Designing a minibinder for a putative restriction endonuclease domain

The target is a putative restriction endonuclease domain-containing protein from Bacteroidota, possibly just one domain of it. The site spans helices, strands and loops, mixing hydrophobic patches with polar and charged side chains.

Target sequence: MMVAEKSPRKAKKPAKKVPDYLICEIMDGQPIYYKGYQEVLTEAKTLEEIMGSSSLQAYIITYLLQILFKHLDEKQYIIFTNEAGLHLDKRNNLAGDILVYDRTHFSIDAINENYFSTPPKLVIEVDISVDTAHLSSEGYVHTKTRKLLDFGVEKVIWITTPAKTIMVASPNEDWQIKDWNKDIEVLADVQFNIGQYLKAEGSKFA

Starting binder, 78 residues: GFRELLRRMLRQKFRVRAAANRSRDAALRREELRVGNDMVSAARVFAKSEDGDEQPVLDAMRRYEAVERRLRRVVRRQ

The two are predicted to dock like this:
């Protein structure tokens, strides 16, 4: 067994100021950078490399998108997979992997070249895409989820691939954590089951 | 298959978003969002079809690639 991955190439000293394009989110007025941003500053990696999903994340996201594209009524729901972000208020711009909007509460005028200004009905997250700095992973997930629900999101689904768990959060209810081999309801009786999908595909991560 | 097409689309989208993040050209950033959303919409139509043609998705991906090239040129000049 290999003891460790090959060490990264030696990198240049980081710049004094972190460029704005490395900001993924703003939470409570503080910039939160893409996971791996320091390797971009030292030119060990490109921004493209750190923004990309892991192969497992990509596999799960495409499964979820196929489920949503096929089964959610396009006359009632709009689906985005984007990085423009959600503008909650002047101190909070947050990202989401998959956003589902109810068309009856959506206006095209709510879209800005930099953000969405109205809450989606559903947000789905796969893993943590940011450097949480001083927050724990759990603290970040909890804080972001609460902010999304307070903004008006009706359901947040957070998939954590290392733990093989799914957190489902709704306003005014206890949040639930389930193994990912359970049927999980998205909206309108549409369900997904990550463990079952991965098992059917022969994945070792099932 | 369709899921492989989606994975290709998502990889393209992340790459183009990186260029958009670096661009100071607001009009081109708006175009990136519009063309990217059109691409996702085409994929959604294809996903619902039983005997559908993937060509509209491929065409949308080509239009999105053209936006990527414009973004990269702008970033290089900045």
């Amino acid at each position: 067994m290999m003891v460790a991955e090959k060490s990264p190439r030696k990198a240049k000293k980081p710049a004094k100021k972190v460029p704005d394009y490395l900001i993924c989110e703003i939470m409570d007025g503080q910039p939160i950078y893409y996971k791996g941003y320091q390797e971009v500053l030292t030119e060990a990696k490109t921004l493209e490399e750190i923004m990309g999903s892991s192969s497992l994340q990509a596999y799960i996201i495409t499964y979820l998108l196929q489920i949503l594209f096929k089964h959610l009524d396009e006359k009632q729901y709009i689906i985005f997979t984007n990085e423009a972000g959600l503008h909650l208020d002047k101190r909070n711009n947050l990202a989401g992997d998959i956003l589902v909007y109810d068309r009856t509460h959506f206006s095209i005028d709510a879209i800005n070249e930099n953000y969405f200004s109205t809450p989606p009905k559903l947000v789905i997250e796969v893993d943590i895409s940011v450097d949480t700095a001083h927050l724990s992973s759990e603290g970040y997930v909890h804080t972001k989820t609460r902010k999304l629900l307070d903004f008006g999101v009706e359901k947040v689904i957070w998939i954590t691939t290392p733990a093989k768990t799914i957190m489902v959060a709704s306003p005014n209810e206890d949040w639930q954590i389930k193994d990912w081999n359970k049927d999980i309801e998205v909206l309108a009786d549409v369900q997904f089951n990550i463990g079952q999908y991965l098992k059917a595909e022969g994945s070792k991560f099932a | 298959g369709f899921r492989e097409l989606l994975r290709r689309m998502l990889r393209q989208k992340f790459r183009v978003r990186a260029a958009a993040n670096r661009s100071r050209d607001a009009a081109l950033r708006r175009e990136e969002l519009r063309v990217g959303n059109d691409m996702v919409s085409a994929a959604r139509v294809f996903a619902k079809s039983e005997d559908g043609d993937e060509q509209p998705v491929l065409d949308a991906m080509r239009r999105y690639e053209a936006v990527e090239r414009r973004l990269r040129r702008v970033v290089r000049r900045q």

All structures and binding effects here come from computation, not measurement. The binder meets the site with two helices. Each round tests a substitution in the best design so far, called the template.

Round 1. Binder Lys13, in the first helix, lies against target Thr81 and Asn82. After K13N, is the binder predicted to attach better?

Result: No, it is predicted to attach far less well. No reliable bound arrangement emerges. Asparagine is shorter, uncharged and less comfortable in a helix, so lost reach, charge or helix stability could be responsible.

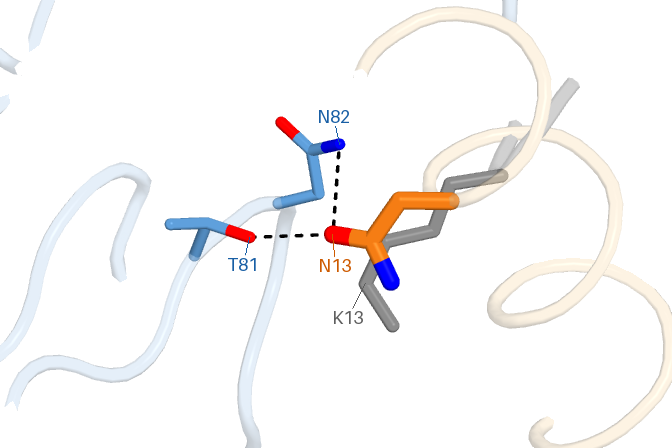
K13N beside target Thr81 and Asn82, with the old side chain gray, the new one orange and target residues blue. Only one of the repeated predictions is pictured each time, with dashes for its possible hydrogen bonds; some don't hold up in repeat predictions, and the text doesn't count them.

Round 2. Binder Ala18, in the first helix, rests against target Leu47 and Glu48. If the binder carried A18P, would its predicted binding get stronger?

Result: No, it is expected to weaken sharply, and the binder cannot be placed with confidence. Proline lacks the backbone NH needed for helical hydrogen bonding and probably distorts a stretch that sits close to the target.

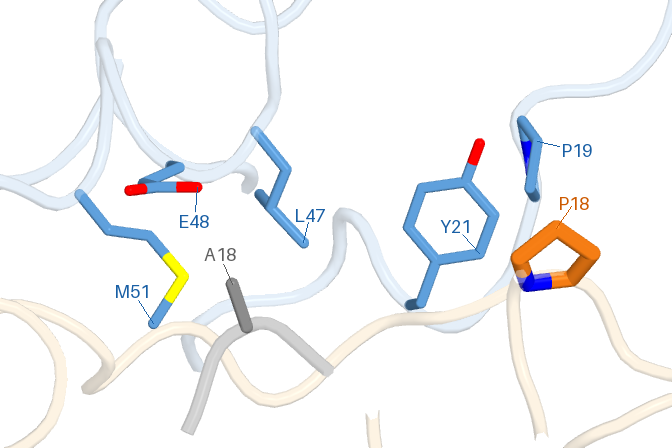
A18P, overlaid on the earlier design's pose, near target Tyr21, Leu47, Glu48 and Met51.

Round 3. Binder Leu10, in the first helix, touches target Leu65. What is the computed verdict on L10E: tighter, looser or the same binding?

Result: Much looser, by prediction, with no dependable model of the complex. A carboxylate must give up water to enter a hydrophobic patch, and a leucine neighbor likely offers nothing in return.

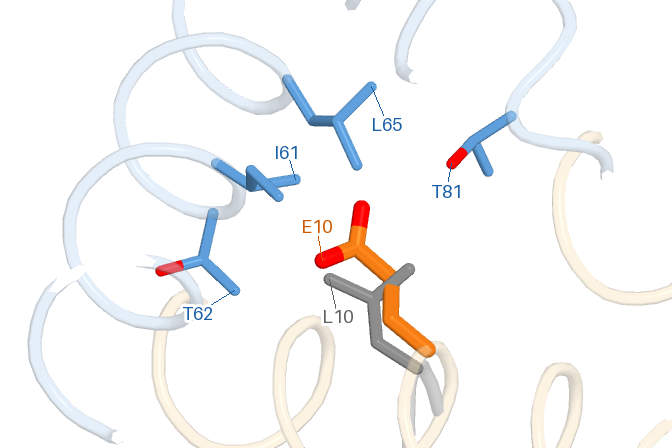
L10E, superimposed on the earlier pose, with target Ile61, Thr62, Leu65 and Thr81.

Round 4. Binder Phe14, in the first helix, covers target Met51 and Gly52. Say we engineer in F14I: gain, loss or no real change in predicted binding?

Result: A predicted gain, and this design becomes the template. Ile14 keeps both partners, while binder Leu6 now reaches target Phe69. A smaller side chain that is still hydrophobic may let the helix seat more snugly.

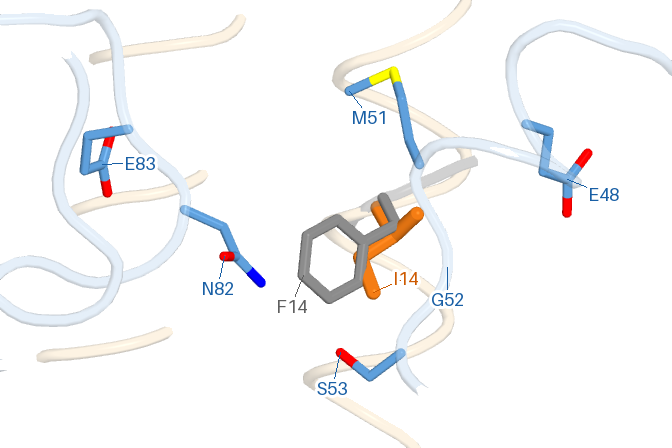
F14I among target Glu48, Met51, Gly52, Ser53, Asn82 and Glu83.

Round 5. Binder Arg30, in the second helix, contacts Glu113 in a target loop. With R30L, does the modelled binder attach better?

Result: Yes, it is predicted to attach better, and R30L joins F14I in the template. Leu30 meets target Asn112 instead, and binder Leu33 picks up target Ile111. Binder Lys13 gains a hydrogen bond to the backbone of target Thr81, and binder Arg22 one to target Tyr21. Removing the long, charged arginine may help the helix settle against the loop.

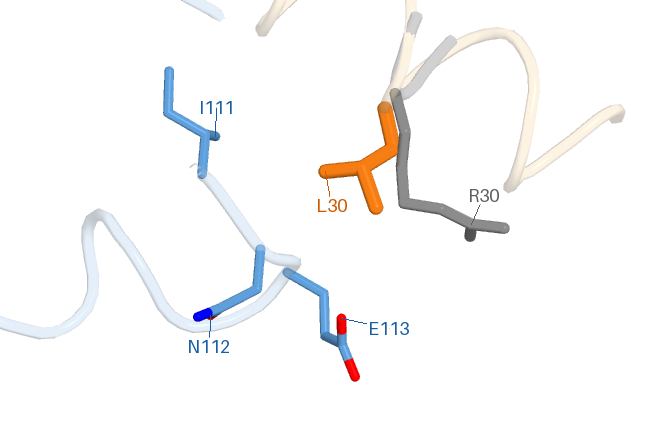
R30L next to target Ile111, Asn112 and Glu113.

Round 6. Binder Asn37, in the second helix, touches target Ile111 in the template. Would N37P be expected to strengthen binding?

Result: No, predicted binding weakens greatly, and the binder's position becomes uncertain. Proline probably kinks the helix, which says more about the backbone than about any need for asparagine.

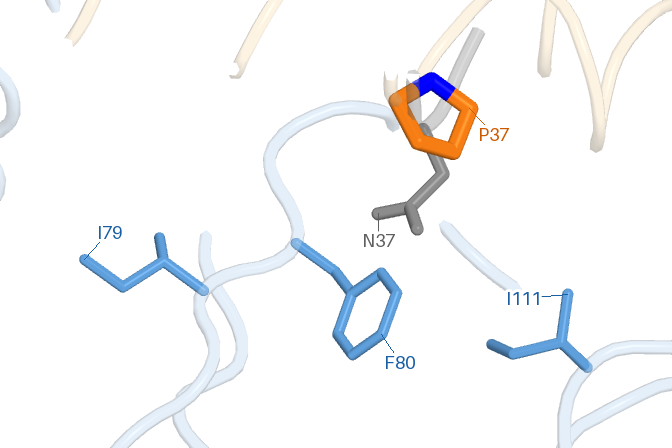
N37P with target Ile79, Phe80 and Ile111.

Round 7. Binder Arg15, in the first helix, lies against target Glu48. Is modelled binding tighter, looser or the same with R15N?

Result: Far looser, as modelled. Asn15 still touches Glu48, but binder Leu6 leaves target Gln66 and Phe69, and binder Arg34 loses its hydrogen bond to the backbone of target Ile111. The local contact does not explain so large a drop; asparagine's short side chain and poor helix-forming tendency might.

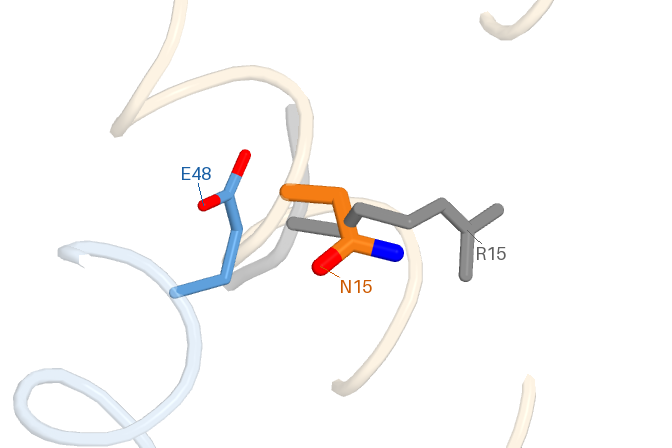
R15N beside target Glu48.

Round 8. Binder Asn21, in the first helix, touches target Tyr21 and hydrogen-bonds to its backbone and to target Tyr34. Does N21K bring a predicted gain, a loss or no real change?

Result: No real change is predicted, so the template stays. Lys21 keeps the Tyr34 bond, lies along target Tyr21, Tyr34 and Met51, and switches its backbone bond to target Ile23. Binder Arg22 loses its bond to target Tyr21, among other shifts, so gains and losses may cancel.

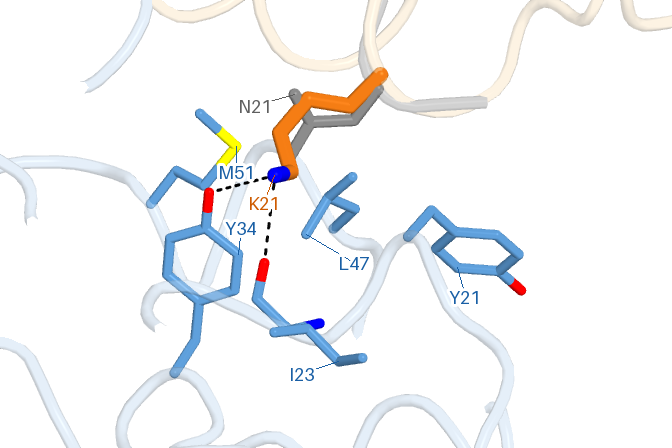
N21K among target Tyr21, Ile23, Tyr34, Leu47 and Met51.

Round 9. Binder Lys48, in the second helix, touches target Glu74 and hydrogen-bonds to the backbone of target Lys70. After K48L, should the binder attach better in the model?

Result: No, predicted attachment is about as before, and the substitution is not kept. Leu48 cannot make the hydrogen bond but rests against both Lys70 and Glu74. Nonpolar contact seems an adequate replacement for the lysine's amino group.

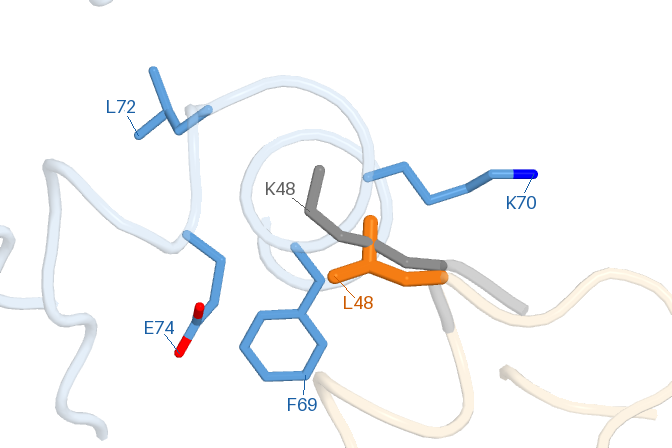
K48L with target Phe69, Lys70, Leu72 and Glu74.

Round 10. Binder Arg44, in the second helix, contacts target Phe69, Glu74 and Ile79 and hydrogen-bonds to the backbones of target Leu72 and Tyr77. It also sits near the like charge of target Arg103. If the binder carried R44Y, would computed binding get stronger?

Result: No, it is expected to stay about the same, and Arg44 remains. Tyr44 keeps the three packing partners and the Leu72 bond, and now leans on Leu72 too. Relief from charge repulsion may offset the lost Tyr77 bond.

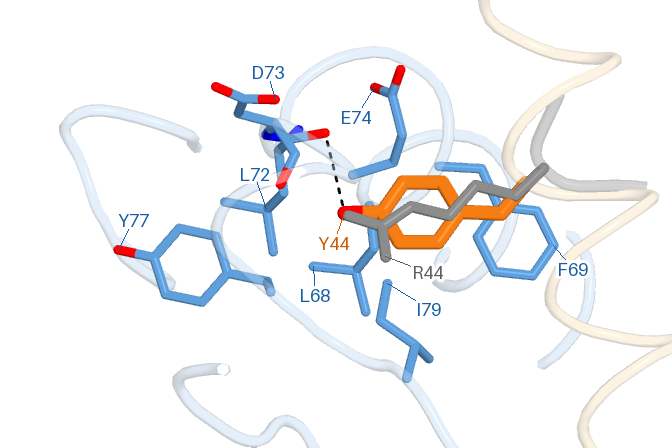
R44Y surrounded by target residues including Phe69, Leu72, Glu74, Tyr77 and Ile79.

Round 11. Binder Leu33, in the second helix, nestles against target Ile111 and Phe116. What is the predicted verdict on L33V: tighter, looser or the same?

Result: About the same, by prediction, leaving the template unchanged. The shorter valine keeps Phe116 but no longer reaches Ile111, while binder Arg29 gains a hydrogen bond to target Tyr115. A smaller hydrophobic residue appears sufficient.

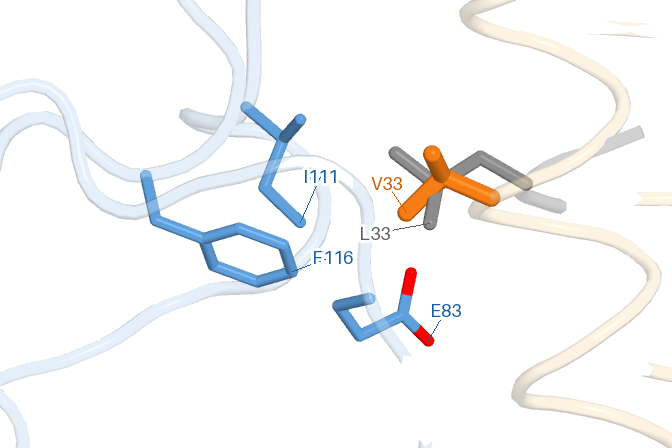
L33V near target Glu83, Ile111 and Phe116.

Round 12. Say we return to binder Arg15, which touches target Glu48, and introduce R15P. Gain, loss or no real change in expected binding?

Result: A large predicted loss, with no trustworthy placement on the target. Proline likely disrupts the first helix between its contacts at positions 14 and 18.

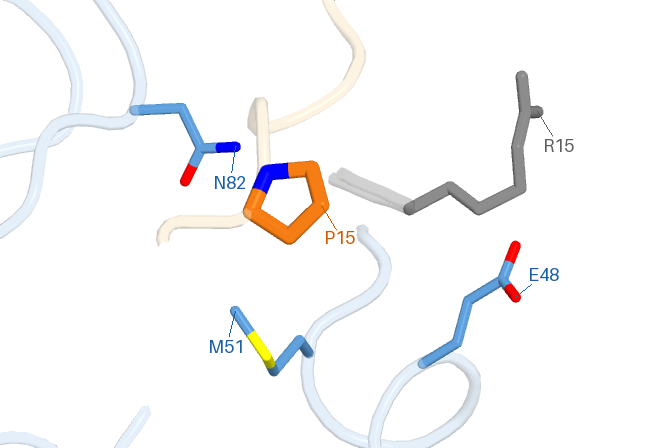
R15P, overlaid on the earlier pose, with target Glu48, Met51 and Asn82.

Round 13. With R15Q replacing that same arginine beside target Glu48, is the binder predicted to attach better?

Result: No, about as before in the model, so Arg15 stays. Gln15 keeps the Glu48 contact, and binder Arg22 forms a salt bridge with that glutamate. Positive charge at position 15 thus looks optional. Arginine and glutamine are long and suit helices, unlike asparagine and proline, which may explain the pattern.

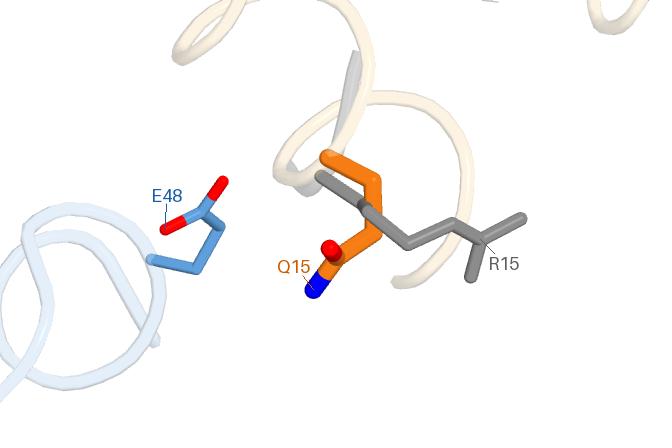
R15Q beside target Glu48.

Round 14. Binder Leu30 touches target Asn112. Would L30N make predicted binding stronger?

Result: No, computed binding stays about the same, and Leu30 is retained. Asn30 keeps the Asn112 contact and hydrogen-bonds to the backbone of target Glu113, while binder Arg29 forms a salt bridge with that glutamate. Since a polar residue serves as well, the earlier gain probably owes more to removing arginine than to adding hydrophobicity.

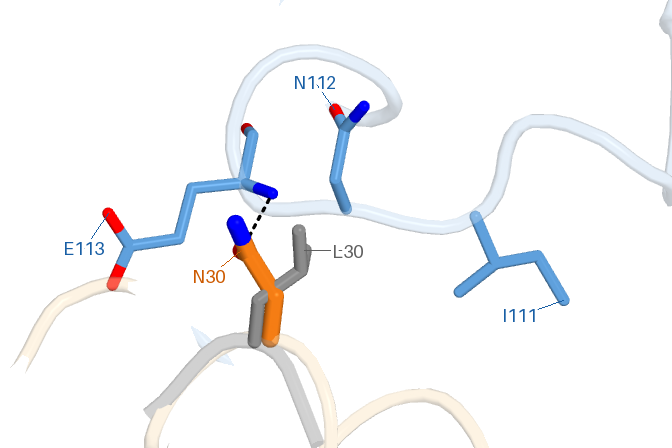
L30N next to target Ile111, Asn112 and Glu113.

Round 15. Binder Arg22, in the first helix, lies against target Tyr21 and hydrogen-bonds to it. Is computed binding tighter, looser or the same with R22A?

Result: Much looser, in the prediction, and no convincing complex emerges. Alanine suits helices, so the missing side chain is the likely cause. N21K and R15Q lose the hydrogen bond without a predicted penalty, suggesting that arginine's bulk or charge matters more than that bond.

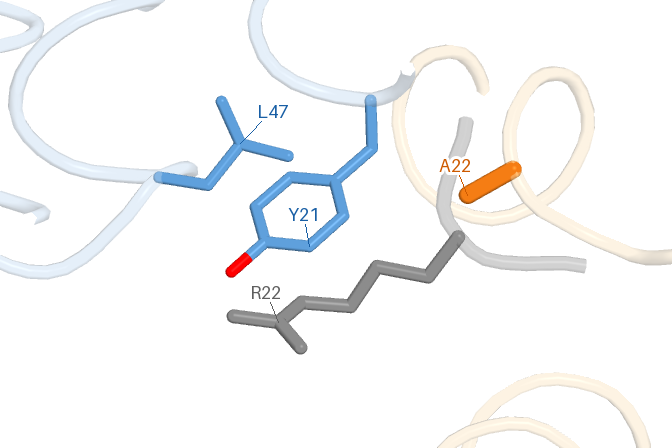
R22A, superimposed on the earlier pose, near target Tyr21 and Leu47.

The best design overall carries F14I/R30L. It is predicted to bind far better than the starting binder, with a confidently modelled interface.

Final sequence: GFRELLRRMLRQKIRVRAAANRSRDAALRLEELRVGNDMVSAARVFAKSEDGDEQPVLDAMRRYEAVERRLRRVVRRQ

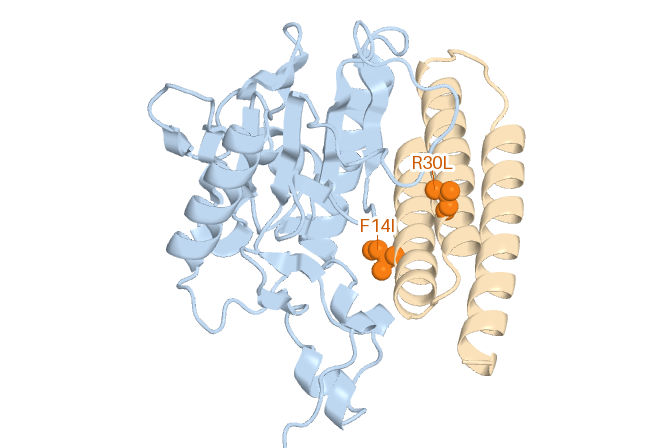
The final complex, with the target pale blue, the binder pale orange and the side chains that differ from the start as orange spheres.

What does this target want from a binder? The predictions favor two unbroken helices, with the most sensitive tested positions concentrated in the first. They favor leucine at binder position 10, by the target's Ile61 and Leu65 patch, and isoleucine over phenylalanine at 14, against target Met51 and Gly52. They also favor keeping lysine at 13, which reaches target Thr81, Asn82 and Glu83, alanine at 18, and arginine at 22 against target Tyr21. Position 15 seems to need a long, helix-friendly side chain, and position 30 a compact, uncharged one.

There is more latitude elsewhere: asparagine or lysine at 21, leucine or valine at 33, arginine or tyrosine at 44, and lysine or leucine at 48. Binder Leu6 against target Leu65 and Phe69, and the salt bridge from binder Arg3 to target Glu201, also feature in the modelled interface but remain untested. The predictions argue against proline within either helix, glutamate at 10, asparagine at 13 or 15, and trimming Arg22 to alanine.